Q: A loop proline sits in the site that an 88-residue minibinder faces on pyridoxal phosphate homeostasis protein from Candidatus Woesearchaeota archaeon.

The target sequence: MDIAQAARKIKEIVPKDITILAATKARAVAEIEKAINAGITDIGENYVQEAETKYPLLKGKARLHLIGHLQKNKAKLAVDLFDTIQTIGSLELATEVNRRAKNAGKVILVLIEINSGKEQNKDGIHPEEVLGLAKGIAAMPNLLLRGLMTMAPYSPDPENARPFFRKTKQLFDQLKSLNLPNTAIDTLSMGMSDTYRIAIEEGATMVRIGSGIFGERKII

The starting binder: GFEEFMRELKRKAEAIRNLKLSYEAKRRKLLELFDESDKRLKRMADADDRVDEDIYEEQLGYLRKLKHINLLKLEEEHKRELNRRENQ

Modelled complex:
């Protein structure tokens, strides 16, 4: 199945009010353009340096997301490359991204990444700290908080992701109920190629699909 | 001041989103409103000796945030309308 056919098939399966983000790690610009031409509106990269080689050619063709860990010293480059950063996990990082966005005359859209499994050595803030971080971000003039992101712990059984998605949805609803000023809490980014159907059932508004669109990564 | 300006801008943007117009027409009206508001904010800042560059840039950040919020709300309303049409 080619990229365009795979993308169209996923668009038929996923409800229209849910955004499909194509995860572009290790994919060439030509492959990404095929997905965009098939109707993918959002793309995401894990690494700022890989995005630097690809995403300038894709500006204006799709909404551009950082979905991987952001080191503070790469915040300036990330602000230049992305419309949305899904991986804010600390007030320190949010403050640096806000400063870089201010200097660039931009507003950067952000999601808070949650370590929903509380896994050691994994990215994301612990669930109990989310609302405090959200209040801090809401006060920042150059960041627009849009919601939450999580990567559920890996399991060979995709159903094992369901409790983590459910917990994240509960936090998302709590965050939304606060009605924080100057926010637009409308995005819950969770679910990948093997778990997106479960994530949708649990309330995802955005799913991140790589191999389901592009196939397995080629060994060259 | 800036508080009254932002309150008025919020009301005007909400009113535009509630008009009985197409998505494209509402979007154009929002963009025009915020373009005019950029100019108005600059004039307000220039006319007040107590407003330095940092204060102006902070207010400009909030204005840009408000623009994004309203465009996102309009897009969400449009998506819901398209879904309703498909279900009829």
């Amino acid at each position: 199945m080619d990229i365009a056919q795979a993308a169209r098939k996923i668009k038929e399966i996923v409800p229209k009010d849910i955004t499909i983000l194509a995860a572009t790690k290790a994919r060439a610009v030509a492959e990404i353009e095929k997905a965009i031409n098939a109707g993918i509106t959002d793309i995401g990269e894990n690494y700022v340096q890989e995005a630097e080689t690809k995403y300038p050619l894709l500006k204006g063709k799709a909404r551009l997301h950082l979905i991987g860990h952001l080191q503070k010293n790469k915040a300036k480059l990330a602000v230049d490359l992305f419309d949305t950063i899904q991986t804010i996990g600390s007030l320190e990082l949010a403050t640096e991204v806000n400063r870089r966005a201010k200097n660039a005359g931009k507003v950067i859209l952000v999601l808070i990444e949650i370590n929903s499994g509380k896994e050691q050595n994994k990215d994301g803030i612990h669930p109990e700290e989310v609302l405090g971080l959200a209040k801090g971000i809401a006060a920042m003039p150059n960041l627009l908080l849009r919601g939450l992101m999580t990567m559920a712990p890996y399991s060979p059984d995709p159903e094992n992701a369901r409790p983590f998605f459910r917990k994240t949805k509960q936090l998302f609803d709590q965050l939304k109920s606060l009605n924080l000023p100057n926010t637009a809490i409308d995005t819950l980014s969770m679910g990948m190629s093997d778990t997106y159907r479960i994530a949708i059932e649990e309330g995802a508004t955005m799913v991140r699909i790589g191999s389901g669109i592009f196939g397995e990564r080629k060994i060259i | 001041g800036f508080e009254e300006f932002m309150r008025e801008l919020k009301r005007k943007a909400e009113a535009i989103r509630n008009l009985k117009l197409s998505y494209e027409a509402k979007r154009r009206k929002l963009l025009e409103l915020f373009d005019e508001s950029d100019k108005r904010l600059k004039r307000m800042a220039d006319a007040d000796d107590r407003v330095d560059e940092d204060i102006y840039e902070e207010q400009l950040g909030y204005l840009r945030k408000l623009k994004h919020i309203n465009l996102l709300k309009l897009e969400e309303e449009h998506k819901r309308e398209l879904n309703r049409r498909e279900n009829q």

How do they meet?

A: The binder lays its third helix across the target. Structures and outcomes alike are computed rather than measured, with each binding verdict drawn from a predicted interface. Every step alters the template, meaning the best binder so far, and only an improvement replaces it.

Q: What does I to Y at position 69, in that helix, do?

A: The variant is predicted to bind worse. I69 rests against target L144, N182 and T183, whereas with tyrosine the binder cannot be placed reliably. The ring may be too bulky there.

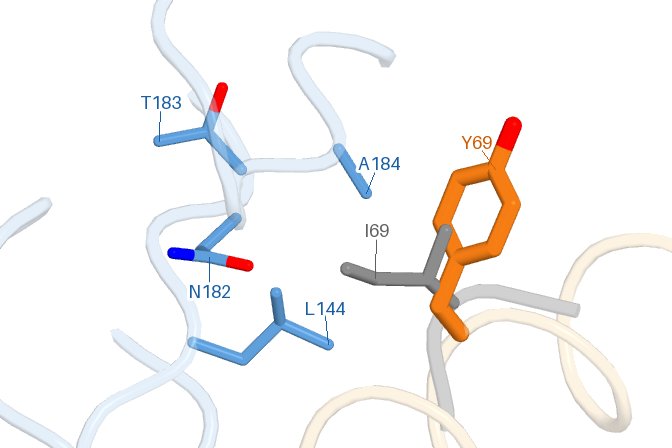
I to Y at position 69, with the old side chain gray, the new one orange, and target L144, N182, T183 and A184 blue. Here and below, any dashes link polar atoms that lie close in one sampled model; some don't hold up in repeat predictions, and the text doesn't count them.

Q: And I to W at position 69, with N to Y at position 83?

A: This pair is predicted to bind far worse, and its placement is uncertain. N83 only grazes target K16 and D17. Crowding at 69 would fit both aromatic replacements, though this step does not separate its substitutions.

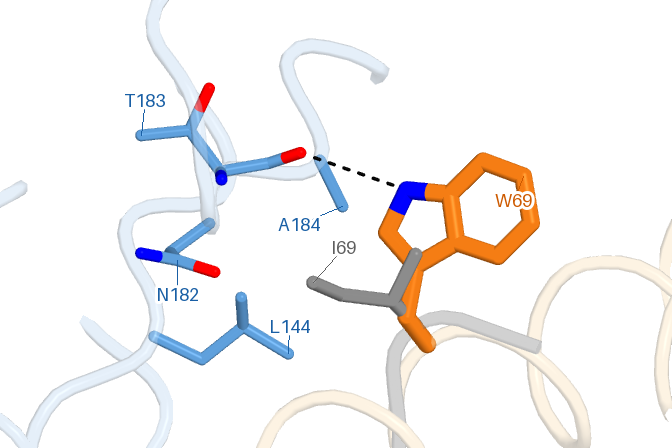
I to W at position 69, beside target L144, N182, T183 and A184.

Q: What about Y to A at position 62?

A: Predicted binding is far worse. Y62 lies against the target's loop proline, P141, and hydrogen-bonds to the A139 backbone. Alanine probably reaches neither, and no dependable arrangement emerges.

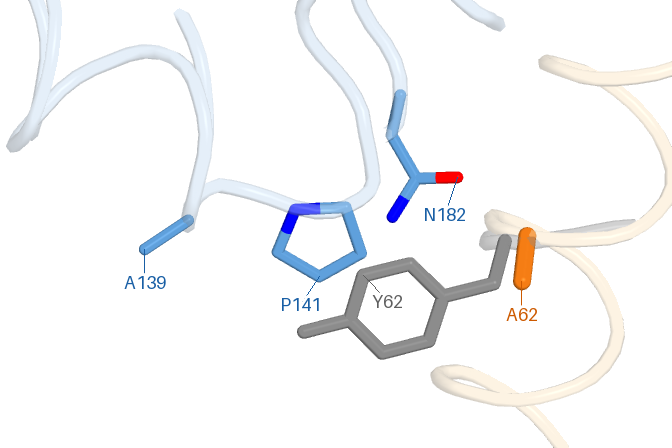
Y to A at position 62, near target A139, P141 and N182.

Q: How about D to Y at position 54 and E to W at position 57?

A: The design is predicted to bind about as well. Position 54 still skims target K102, while 57 shifts from K102 to G105. Binder R64 stops leaning on G105, and binder K79 gains a hydrogen bond to target T19, so gains and losses may cancel.

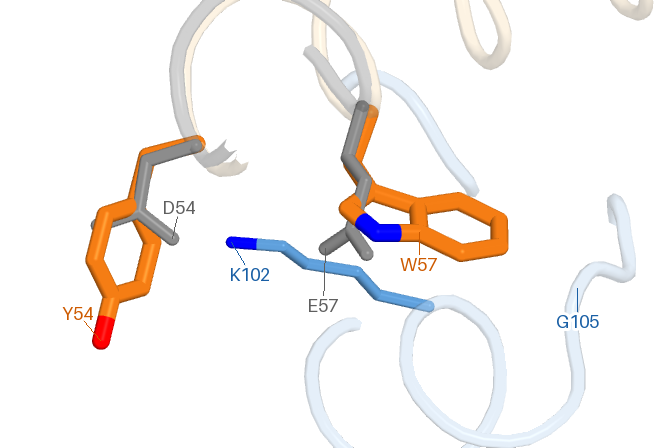
D to Y at position 54 and E to W at position 57, with target K102 and G105.

Q: Does L to I at position 72 matter?

A: Predicted binding hardly changes. These equally sized hydrophobic side chains both sit against target R146.

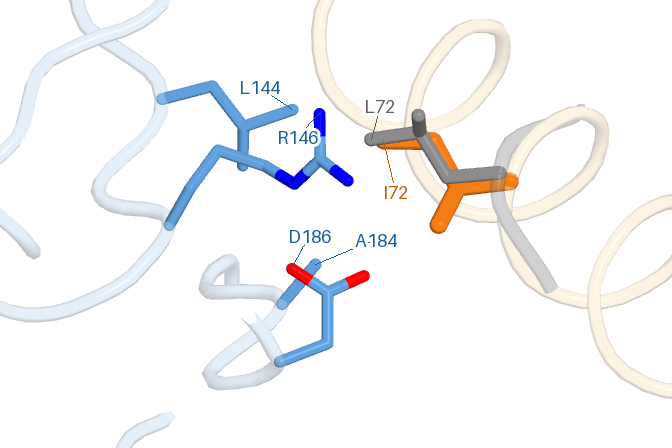
L to I at position 72, among target L144, R146, A184 and D186.

Q: What about Y to W at position 62?

A: It is predicted to bind far better and becomes the template. Tryptophan gives up tyrosine's hydrogen bond but spreads across target A139, M140, P141 and N182. That broader coverage apparently outweighs both the missing bond and the lost packing of binder E57 and R64 against target K102 and G105.

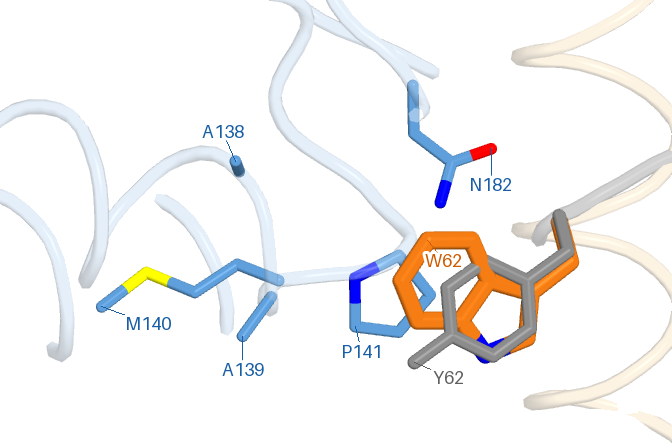
Y to W at position 62, with target A138, A139, M140, P141 and N182.

Q: And W to V at position 62?

A: With valine, the design is predicted to bind far worse and has no trustworthy placement. A short, branched side chain presumably cannot span the surface tryptophan covers.

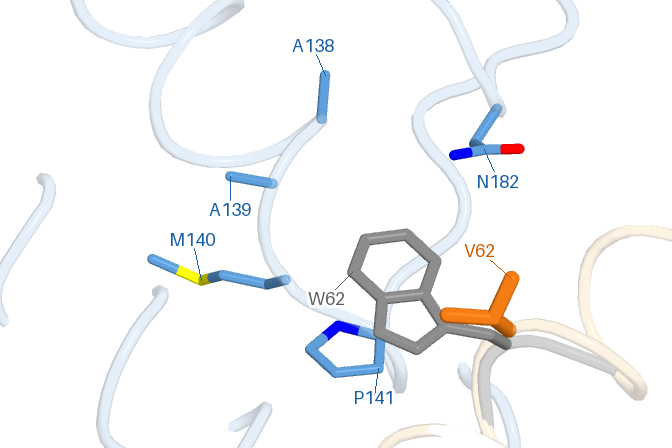
W to V at position 62, facing target A138 through P141 and N182.

Q: How does W to M at position 62 fare?

A: Far worse, by prediction. Methionine retains only target P141 among tryptophan's partners. Binder K65 also loses contact with that proline, and binder D54 loses its salt bridge to target K102. A flexible hydrophobic chain seems a poor substitute for a flat ring.

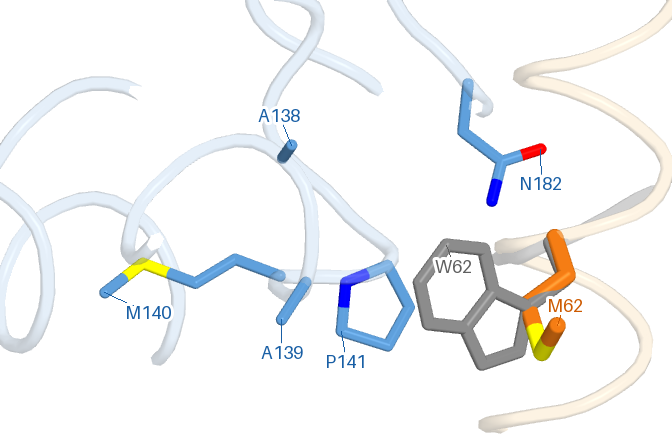
W to M at position 62, beside target A138 through P141 and N182.

Q: What follows from R to F at position 64?

A: The variant is predicted to bind worse. Arginine hydrogen-bonds to the backbone of target G105, while phenylalanine merely brushes G105 and V107. Losing that bond may be the cost in this template, although binder E57 regains contact with target K102.

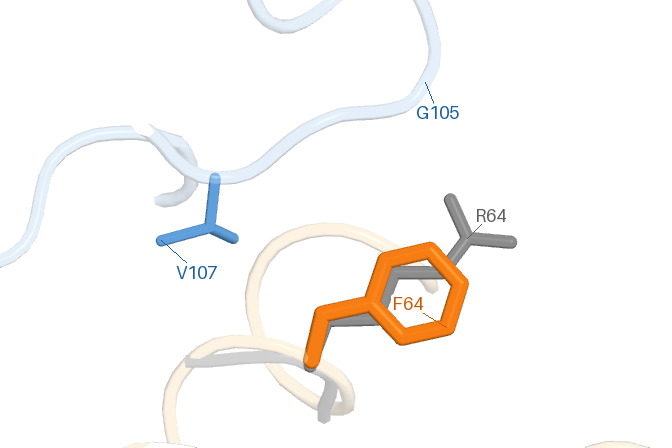
R to F at position 64, near target G105 and V107.

Q: Suppose a step combines E to M at position 58, W to L at position 62, L to D at position 72 and E to Q at position 75?

A: Modelled binding is far worse, with no reliable placement. In the template, E58 and W62 meet target P141, L72 meets target R146, and E75 grazes target R63. Removing tryptophan is a plausible cause, but the other substitutions may contribute.

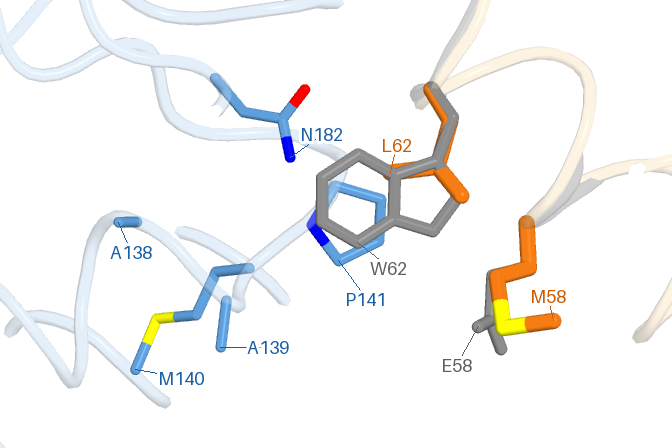
W to L at position 62 and E to M at position 58, overlaid on the template's pose, with target A138 through P141 and N182.

Q: What about K to R at position 10, E to K at position 57, K to R at position 65 and L to I at position 72?

A: Together they are predicted to bind far worse. Binder K65 donates hydrogen bonds to the backbones of target A138, M140, L143 and N182. Arginine drops the N182 bond, while binder W62 loses target A139 and M140, and binder E58 loses P141. Its larger head may disturb this patch, though it is not tested alone. Position 10, in the first helix, remains peripheral; K57 settles against target K102, and I72 adds target A184.

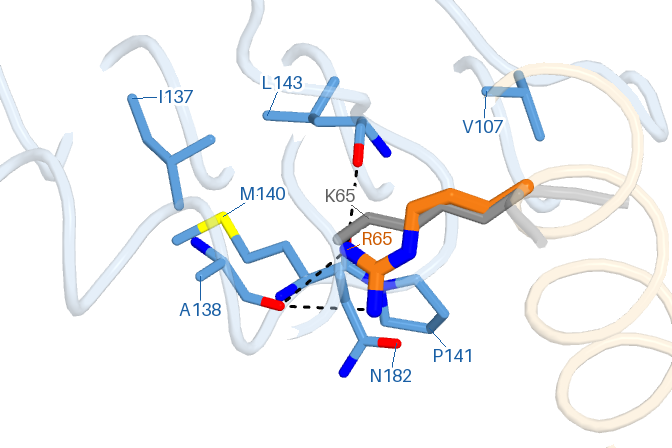
K to R at position 65, with target V107, I137, A138, M140, P141, L143 and N182.

Q: And E to T at position 58, with E to N at position 76?

A: This design is predicted to bind better, so both substitutions enter the template. Position 58 trades contact with target P141 for a hydrogen bond to K102. At 76, a negative charge near target D186 gives way to a neutral amide that hydrogen-bonds to it. Binder E57 and N83 also gain contact with target K102 and D17, respectively. Either substitution could account for the improvement.

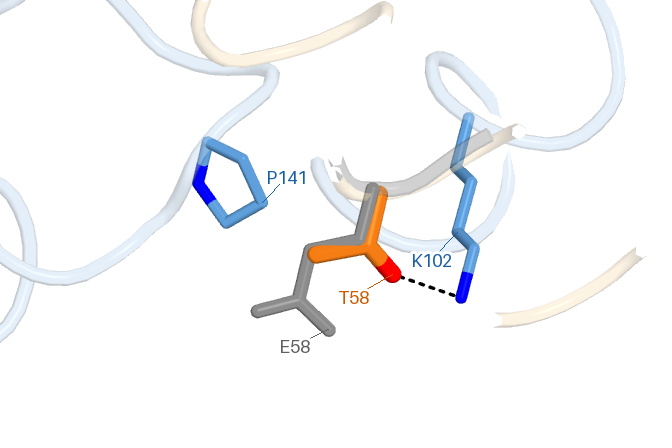
E to T at position 58, with target K102 and P141.

Q: What do D to W at position 54 and T to K at position 58 do?

A: They make predicted binding far worse. Target K102 loses both its salt bridge from D54 and its hydrogen bond from T58. The replacements make only glancing contacts, and K58 may repel that lysine. New contact between binder H68 and target L144 evidently cannot compensate.

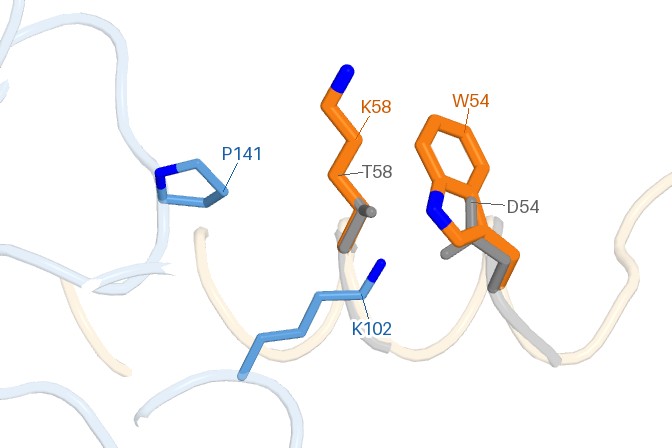
D to W at position 54 and T to K at position 58, near target K102 and P141.

Q: How about D to P at position 49, L to R at position 60, R to L at position 64 and L to I at position 72?

A: The combination is predicted to bind better and becomes the template. R60 takes over the hydrogen bond to the target's G105 backbone, leaving L64 only lightly engaged. I72 reaches target A184 as well as R146, and binder E86 gains a salt bridge to target K16. Loop position 49 has no lasting target contact either way. No single substitution can take the credit.

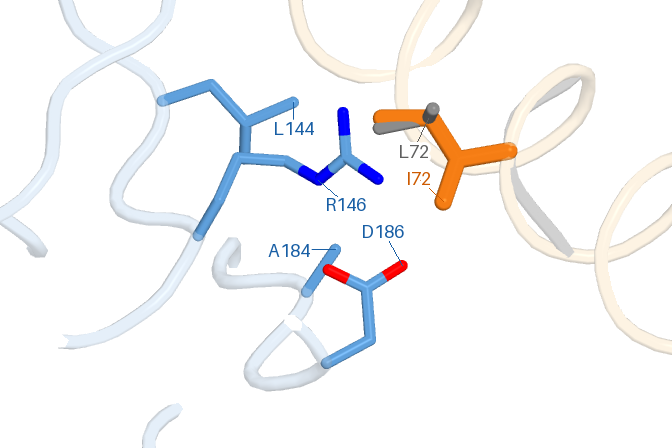
L to I at position 72, beside target L144, R146, A184 and D186.

Q: What of E to A at position 57, E to A at position 77, N to Y at position 83 and Q to R at position 88?

A: Predicted binding is about level, so the template stays. A57 still meets target K102, and Y83 makes fuller contact with target D17. Positions 77 and 88 remain unengaged.

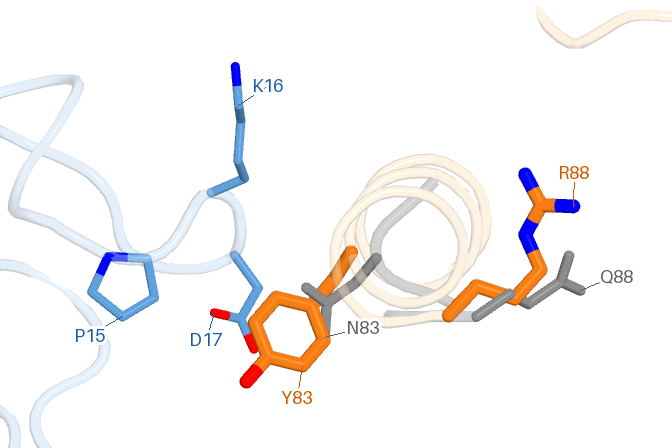
N to Y at position 83 and Q to R at position 88, with target P15, K16 and D17.

Q: And N to Y at position 83 alone?

A: It is predicted to bind much like the template. The ring rests on target D17, which asparagine only skims, but this brings no evident benefit.

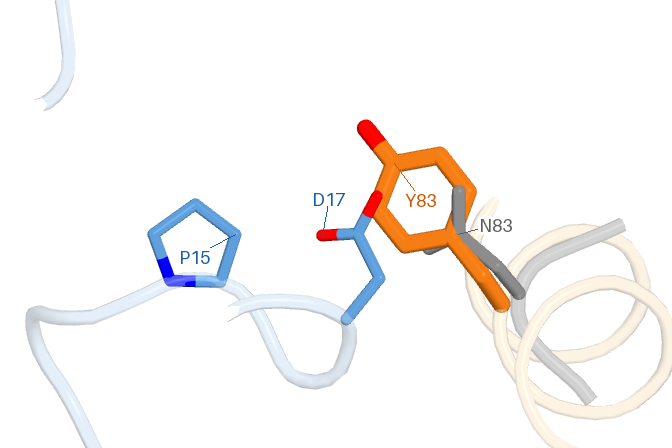
N to Y at position 83, near target P15 and D17.

Q: What does E to K at position 36 do?

A: Expected binding stays about the same. Neither side chain at this second-helix position engages the target consistently.

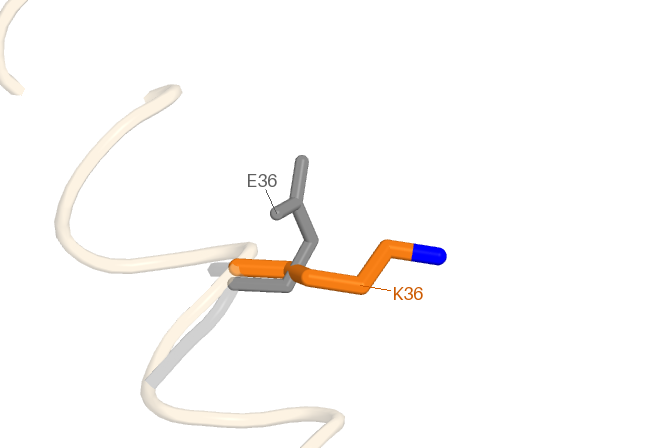
E to K at position 36, with no target residue close enough to draw.

Q: And W to M at position 62, with K to N at position 79?

A: The pair is predicted to bind worse. N79 removes a positive charge near target R63, but M62 scarcely reaches target P141. Losing tryptophan's coverage probably outweighs any relief from repulsion.

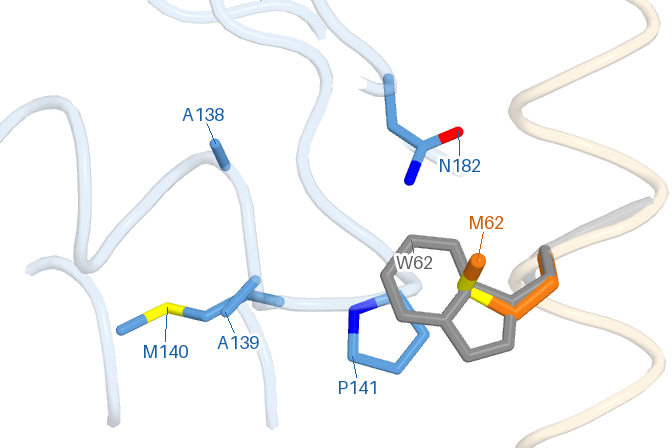
W to M at position 62, with target A138 through P141 and N182.

Q: Which design ranks highest overall?

A: The template carrying P49, T58, R60, W62, L64, I72 and N76. It is predicted to bind far better than the start, with a confidently modelled interface.

Its sequence: GFEEFMRELKRKAEAIRNLKLSYEAKRRKLLELFDESDKRLKRMADADPRVDEDIYETQRGWLLKLKHINLIKLENEHKRELNRRENQ

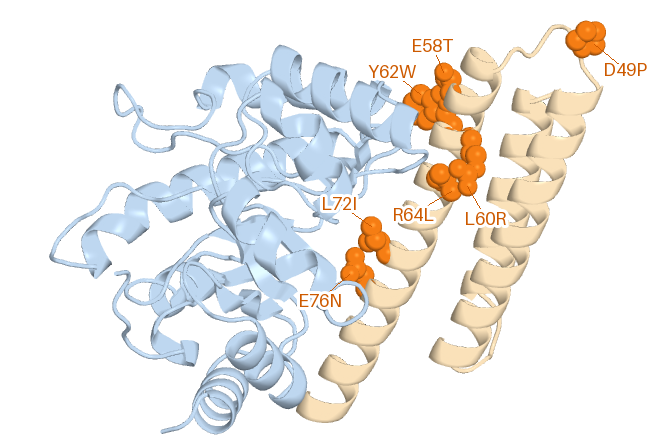
The whole final complex, with the target pale blue, the binder pale orange and side chains that differ from the start as orange spheres.

Q: What does this target want from a binder?

A: The predictions favor a helix with tryptophan at 62 covering the patch around target P141, the clearest single-substitution gain. Beside it, they keep lysine at 65 bonded to the target backbone, isoleucine at 69 against target L144, and leucine or isoleucine at 72 against target R146.

On evidence from combined substitutions, they also favor polar partners: D54 and T58 for target K102, neutral N76 for target D186, and an arginine, at 60 in the best design, reaching the target's G105 backbone.

They disfavor smaller side chains at 62 and aromatic rings at 69. Less certainly, they argue against arginine at 65 and against removing the polar partners of target K102.